The target is the XRE family plasmid maintenance system antidote protein from Burkholderiaceae.

Target sequence: MAQMFNPPHPGAALREDILPALGLSVTEAAEQLGVSRVALSRVLNEHAAISPEMALRLEAWLGVERGGRADVWLAEQRAYDLWQARQRGVSDVQRAPLEPEHA

Starting minibinder sequence: GRFEFKVLIGPSIRLRVYFDLDNEDFEPWVRIVKATGPSDYVNRFAPLKKLDEAMEKLGLTEEEKKEVLAAVKKAKEEAKKAREEYLKKKAQ

Computed backbone of the complex, before any changes:
């Protein structure tokens, strides 16, 4: 899978491109997805990740043929999360041994 | 720094192209959202180098493909200008 550098949160695409293309309010979209408005709003405003359950709801809502695959939503979210984590970095990690110790 | 170029192509296509302003070598990405009917839409997110494949999967007409390609060309021009301004601002 190709890796995007500095990827956007996938919720931005829902907020700015998909909901407007469908002509839906946040409330209407939440109702169709079977989630609370608050839960959807957090994803749209990039305060919550797309969970596996939300990804499956999006897939059922949009259809696989229409570019709504759950694994694609999760890949977009993973790419965002990993890039953000890389910018913060991690510390206190030791390189794992390359060879096991003989007995 | 990310730069996003957004355009509506006719009534049915929303195009967004993403550029990294810190490194020109980073591959741009594109999202195309097309409303196809009252309850239908299509959404593709892909590297710009795979734009032709993405347009084919969306079932765009030849006219729509031509408009998307023209918009991508403009997006590249605007990204150059945005990057120049971004770098000047960083140098101050």
């Amino acid at each position: 899978m190709a890796q995007m550098f500095n990827p956007p949160h996938p919720g931005a695409a829902l907020r700015e491109d998909i909901l407007p293309a469908l002509g839906l309010s946040v409330t209407e979209a939440a109702e169709q997805l079977g989630v609370s408005r608050v839960a959807l709003s957090r994803v749209l405003n990039e305060h919550a990740a797309i969970s596996p359950e939300m990804a499956l709801r999006l897939e059922a809502w949009l259809g696989v043929e229409r570019g709504g695959r759950a694994d694609v939503w999760l890949a977009e979210q993973r790419a965002y999360d990993l890039w953000q984590a890389r910018q913060r970095g991690v510390s206190d990690v030791q390189r794992a041994p390359l060879e096991p110790e003989h007995a | 720094g990310r730069f996003e170029f957004k355009v509506l192509i006719g009534p049915s296509i929303r195009l967004r192209v993403y550029f990294d302003l810190d490194n020109e070598d980073f591959e741009p990405w594109v999202r195309i959202v097309k409303a196809t009917g009252p309850s239908d839409y299509v959404n593709r997110f892909a590297p710009l180098k795979k734009l032709d494949e993405a347009m084919e999967k969306l079932g765009l007409t030849e006219e729509e493909k031509k408009e998307v390609l023209a918009a991508v060309k403009k997006a590249k021009e605007e990204a150059k200008k945005a990057r120049e301004e971004y770098l000047k601002k960083k140098a101050q």

Nothing here is measured in a lab: every structure and every outcome is a computed prediction.

Q: Which way does predicted affinity move with the binder mutations G1S/K6L/F45I?

A: Sharply downward, so the starting design remains the parent, the best design so far. Binder F45, on strand 4, rests against target M4, P8 and E76, while G1 and K6 only graze the target. The mutant cannot be placed reliably. Losing the aromatic ring is a plausible cause, though the three mutations are not separated.

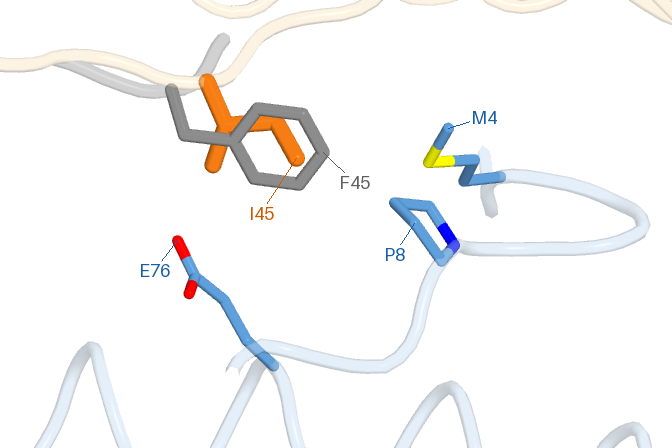
F45I is shown with the old side chain in gray, the new one in orange, and target M4, P8 and E76 in blue. Here and below, any dashes link polar atoms that lie close in one sampled model; some don't hold up in repeat predictions, and the text doesn't count them.

Q: Does R14K/V33S/F45T retain less predicted affinity than the parent?

A: Yes, it retains less. In the parent, R14 lies along target D17, P20 and A21, and V33 brushes target D17, I18 and A21. The mutant has no dependable docking position. Small polar side chains at 33 and 45 may offer too little nonpolar surface, but the lysine could also contribute.

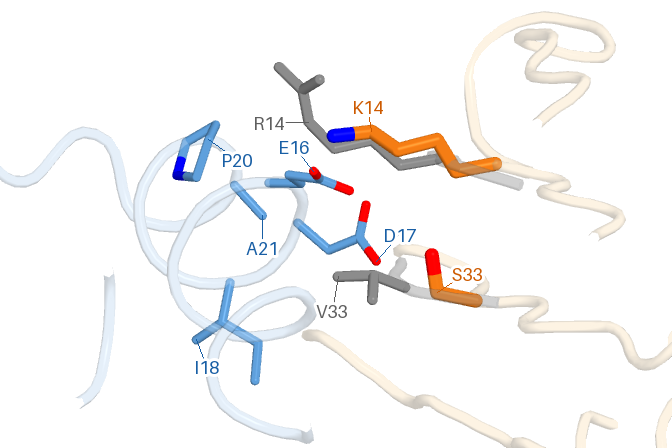
R14K and V33S appear with target E16, D17, I18, P20 and A21.

Q: Does N43D improve predicted binding?

A: No, it makes it worse. Binder N43, on strand 4, touches target I18, pairs backbone to backbone with target R66 and hydrogen-bonds to the backbone of target G67. The mutant's placement is uncertain. Aspartate has a similar shape, so its charge or the loss of the amide's hydrogen-bond donor probably matters.

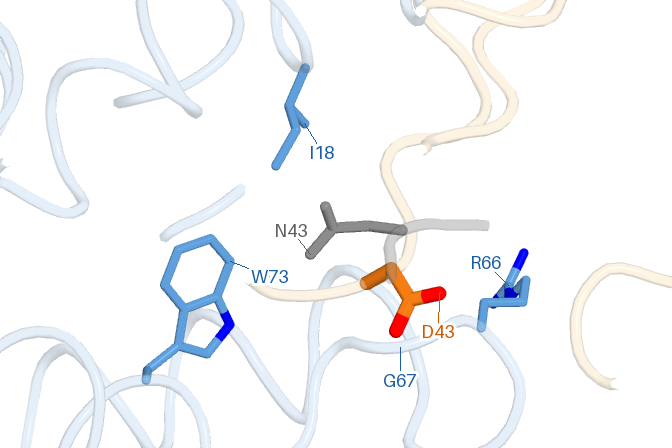
N43D is overlaid on the parent's pose, beside target I18, R66, G67 and W73.

Q: Where does V33M take the computed affinity?

A: Downward. Binder V33, on strand 3, lightly touches target D17, I18 and A21, and with methionine no clear binding arrangement emerges. Light contact need not mean spare room, and the longer side chain may crowd these target helix residues.

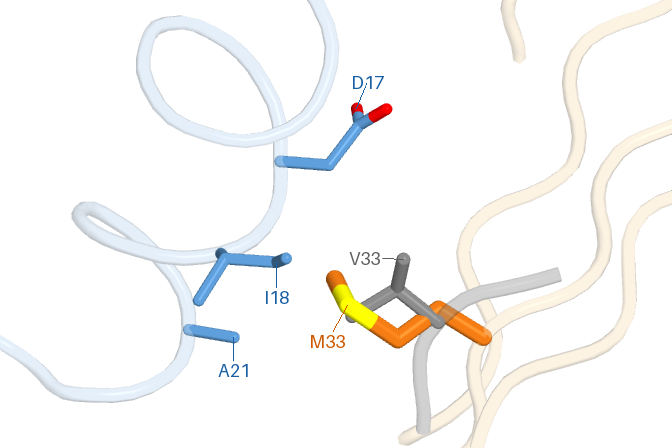
V33M is shown with target D17, I18 and A21.

Q: Is F26A predicted to hold less affinity than the parent?

A: No, it holds more, and this mutant becomes the parent. Binder position 26 sits in a loop and meets target F5 as either phenylalanine or alanine. The ring appears unnecessary there, but the contacts do not explain the gain.

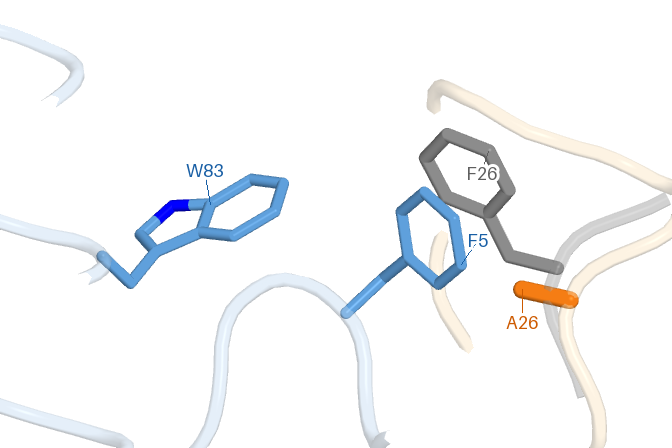
F26A appears with target F5 and W83.

Q: Does S39G/D40E/Y41V strengthen modelled binding?

A: Yes, greatly, and all three mutations join F26A in the parent. On strand 4, D40 only skims target R66 in the outgoing parent, whereas the longer E40 lies against it and forms a salt bridge. Y41 contacts target I18, L22 and L62, while the smaller V41 sits on target A21 and L22. Backbone hydrogen bonds from binder positions 39 and 41 to target R66 disappear, leaving loop residue G39 just grazing target L22.

Elsewhere, binder V33 settles onto target D17 and I18, binder N43 gains contact with that same I18, and binder A35 leaves target A21. Less bulk may let the sheet seat more closely, although no one mutation can take the credit.

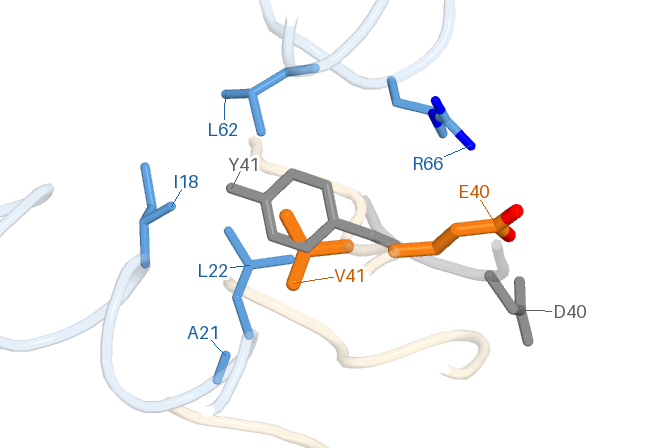
Y41V and D40E are shown with target I18, A21, L22, L62 and R66.

Q: Which way does predicted affinity move with V42I?

A: It stays about level, and the parent keeps valine. Either side chain at this strand 4 position leans on target R66. Both are branched and nonpolar, and the extra carbon seems to add nothing useful.

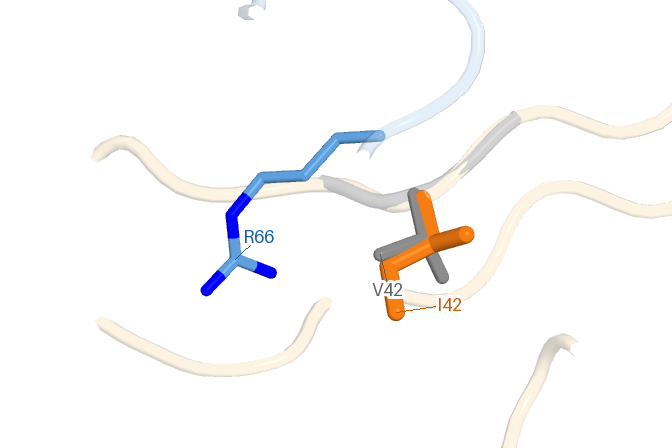
V42I is drawn beside target R66.

Q: Does L58A retain less computed affinity than the parent?

A: No, it holds more, and L58A is carried forward. Position 58 lies in the binder's helix, where neither residue makes lasting contact with the target. An indirect effect through the binder's fold is possible, but the contacts offer no explanation.

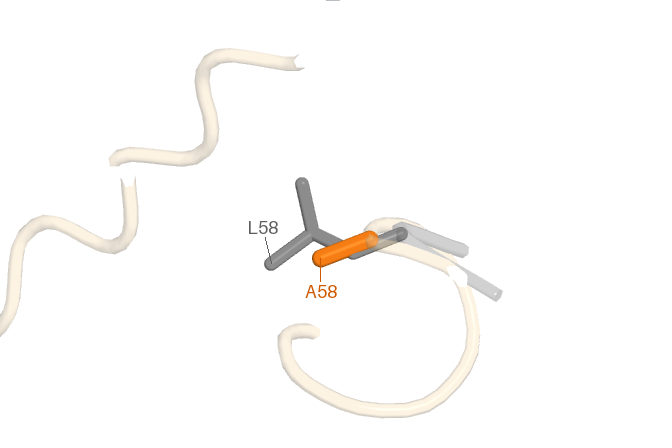
L58A is shown with no target residue near enough to draw.

Q: Is G39L/E40M/F45L expected to improve binding?

A: No, it makes predicted binding much worse. M40 gives up the salt bridge to target R66 and lies on target I18 and L22, while L39 finds no lasting partner. L45 keeps the phenylalanine's neighbours. Among other shifts, binder V33 leaves target I18 and binder R2 loses a hydrogen bond to target N6. The new packing apparently cannot repay these losses, though the blame cannot be assigned to one mutation.

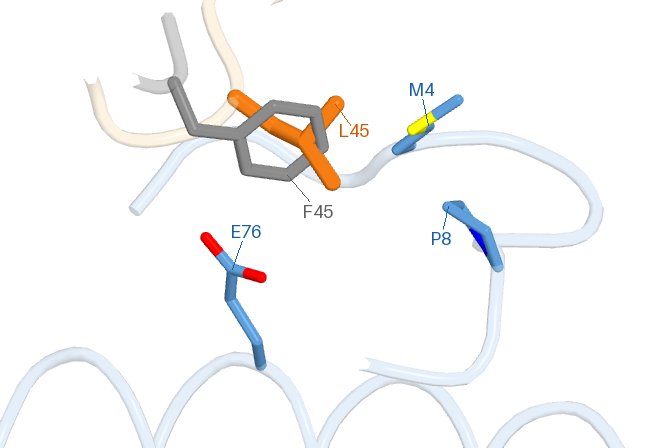
F45L appears with target M4, P8 and E76.

Q: In which direction does R16D/W29Y/V42D send modelled affinity?

A: Steeply downward. Binder R16, on strand 2, forms salt bridges with target E16 and D17, and aspartate replaces them with a like charge near target D17. On strand 3, Y29 keeps target M4 but loses target A2, while binder D42 still touches target R66. Charge repulsion is a likely contributor, perhaps compounded by binder Y18 leaving target M4 and binder F45 leaving target P8.

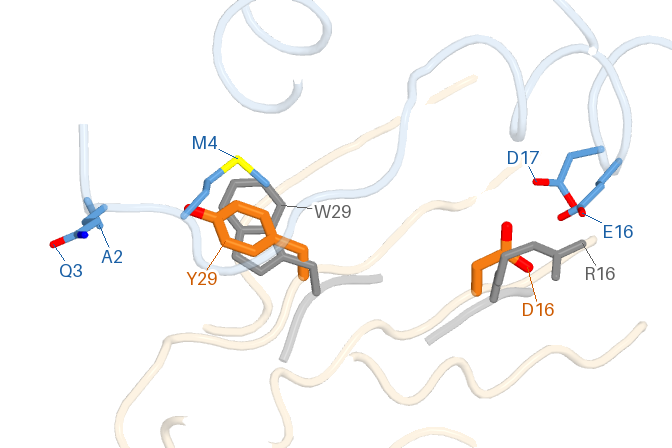
W29Y and R16D are shown with target A2, Q3, M4, E16 and D17.

Q: Does W29V keep less predicted affinity than the parent?

A: Yes, far less. Tryptophan spans A2 and M4 in the target's N-terminal loop, but valine reaches only M4. Binder F45 also loses its contact with target M4, suggesting that the broad ring helps position this loop for neighbouring side chains.

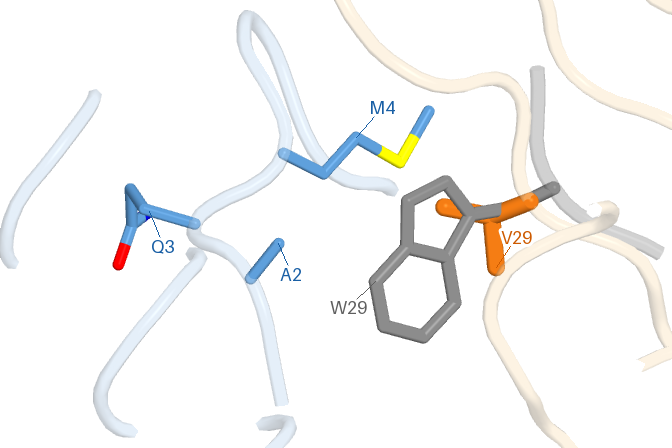
W29V appears beside target A2, Q3 and M4.

Q: Does R14W/W29L/P47L improve computed binding?

A: No, it weakens it. W14, on strand 2, keeps the arginine's contacts with target D17 and P20 and adds A21. L47, on strand 4, reaches target M1, whereas proline only brushes target A2. L29 holds target M4 but loses A2, as valine does, which may outweigh the added contacts, though this triple mutant cannot establish that.

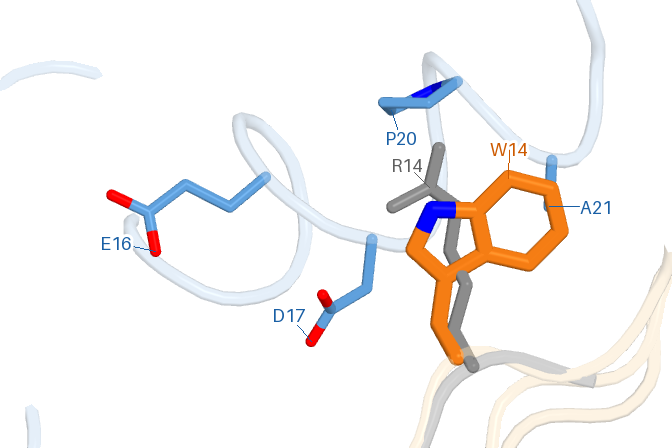
R14W is shown with target E16, D17, P20 and A21.

Q: Which way does expected affinity shift with K6E?

A: Essentially nowhere, and the parent keeps K6. This strand 1 lysine makes only glancing contact with target E16, and glutamate puts a like charge near target D17. The position seems peripheral enough to tolerate a charge reversal.

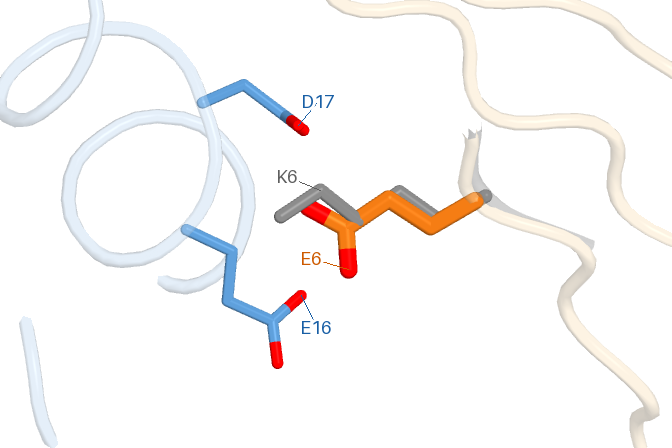
K6E is drawn with target E16 and D17.

Q: Is V33D predicted to retain less affinity than the parent?

A: Yes, much less. Binder V33 now rests on target D17 and I18, and the mutant cannot be docked with confidence. A carboxylate here would probably be partly buried between an acid and a hydrocarbon side chain, neither of which suits it.

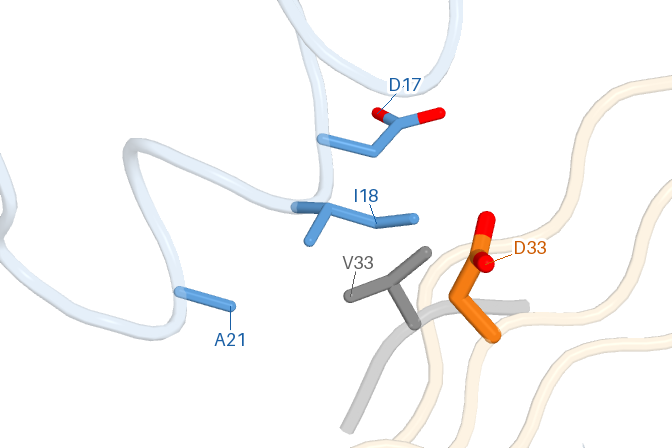
V33D appears with target D17, I18 and A21.

Q: Does F45N help predicted binding?

A: No, it makes it worse. Phenylalanine covers target M4, P8 and E76, whereas asparagine keeps only a faint touch on E76. This single mutation supports the idea that position 45 needs a broad nonpolar face to match the target's methionine and proline.

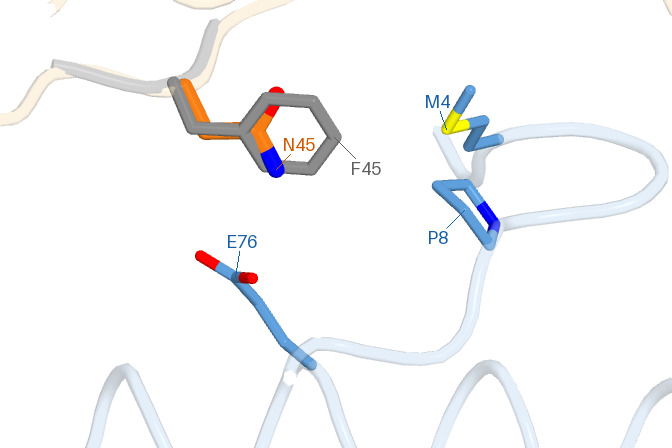
F45N is shown beside target M4, P8 and E76.

Q: Where does modelled affinity go with R2K/W29Y/V41L?

A: Far downward. Binder R2, on strand 1, hydrogen-bonds to target N6 and lies against target P8, while lysine merely touches N6. Y29 again loses target A2. L41 trades target A21 for I18 while keeping L22, and binder V33 and E40 lose their packing against target I18 and R66, respectively. Both ends of the interface seem disturbed, and the separate costs are unknown.

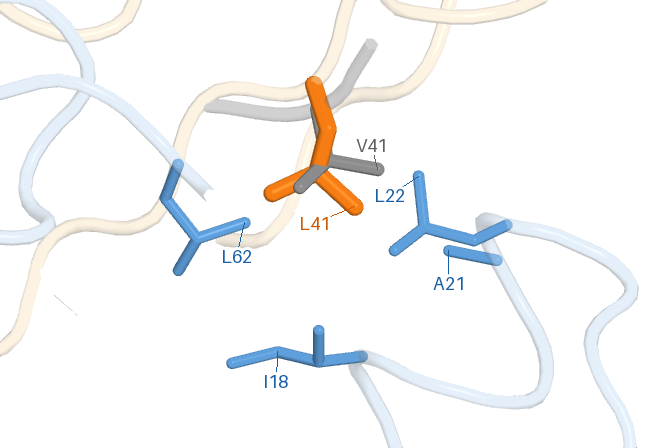
V41L appears with target I18, A21, L22 and L62.

Q: Does V33Y hold less computed affinity than the parent?

A: Yes, far less. Valine fits against target D17 and I18, but tyrosine yields no trustworthy placement. Together with the methionine result, this suggests that the space between the binder's sheet and the target's helix is too tight for a large side chain.

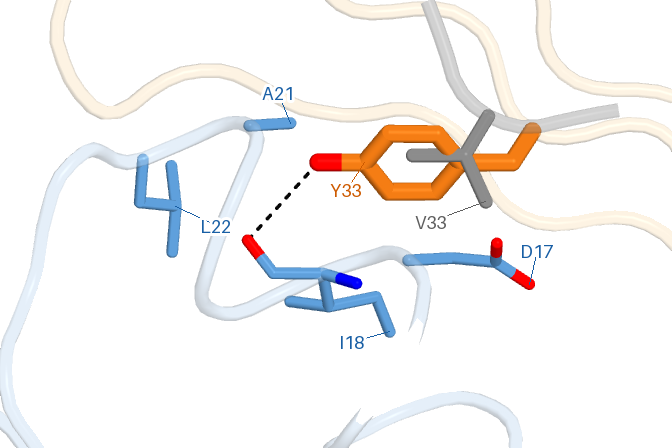
V33Y is shown with target D17, I18, A21 and L22.

Q: Does G1D improve predicted binding?

A: No, it is roughly neutral, and the parent keeps glycine. Either residue at the binder's N terminus only skims target N6. Binder R2 loses a hydrogen bond to target N6 and binder D20 leaves target F5, apparently at little cost.

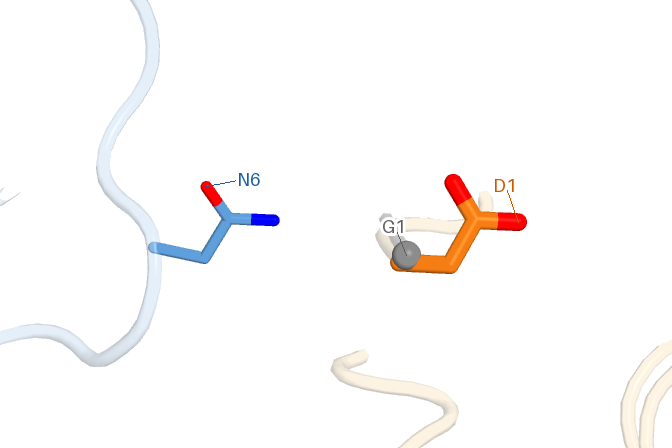
G1D is drawn beside target N6.

Q: Which direction does predicted affinity take with W29R?

A: Downward. Arginine still lies against target M4, but replaces the tryptophan's packing on target A2 with a hydrogen bond to its backbone. A long, flexible side chain seems only a partial substitute for the flat ring system.

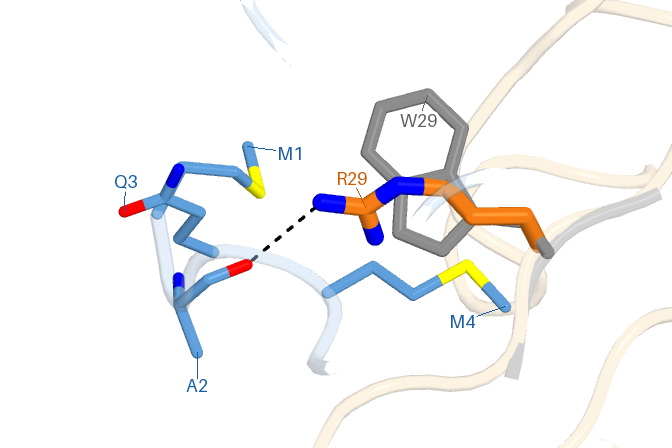
W29R appears with target M1, A2, Q3 and M4.

The best design overall carries F26A/S39G/D40E/Y41V/L58A. It has a confidently modelled interface and is predicted to bind far better than the start.

Its sequence: GRFEFKVLIGPSIRLRVYFDLDNEDAEPWVRIVKATGPGEVVNRFAPLKKLDEAMEKAGLTEEEKKEVLAAVKKAKEEAKKAREEYLKKKAQ

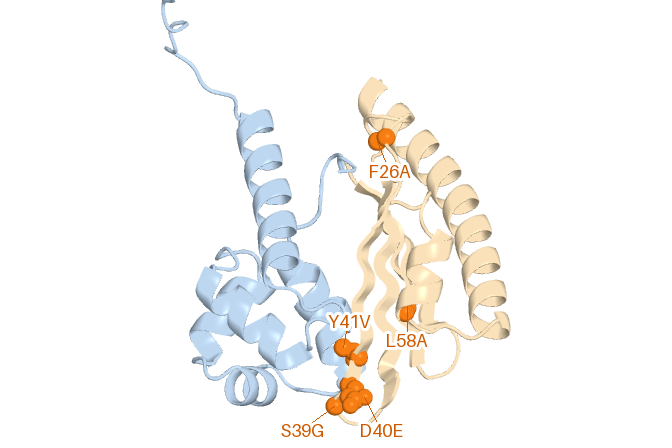
The whole final complex shows the target in pale blue and the binder in pale orange, with side chains that differ from the start as orange spheres.

Against this target, the predictions favor a binder sheet with large aromatics, W29 and F45, covering the target's N-terminal loop around M4. Facing target D17 and I18, they favor a compact nonpolar V33, with a neutral amide, N43, beside the backbone of target R66 and G67. Single mutations support each of these choices. They also favor alanine at binder positions 26 and 58, for reasons the contacts leave open.

With support only from combined mutations, the predictions favor R16 opposite target E16 and D17, R2 at target N6 and P8, and E40 reaching target R66, flanked by the small binder residues G39 and V41. Binder positions 1, 6 and 42 each tolerate the one substitution tried there alone. The changes to avoid are bulk or negative charge at binder position 33, aspartate at 43 and probably at 16, and replacement of the rings at 29 and 45.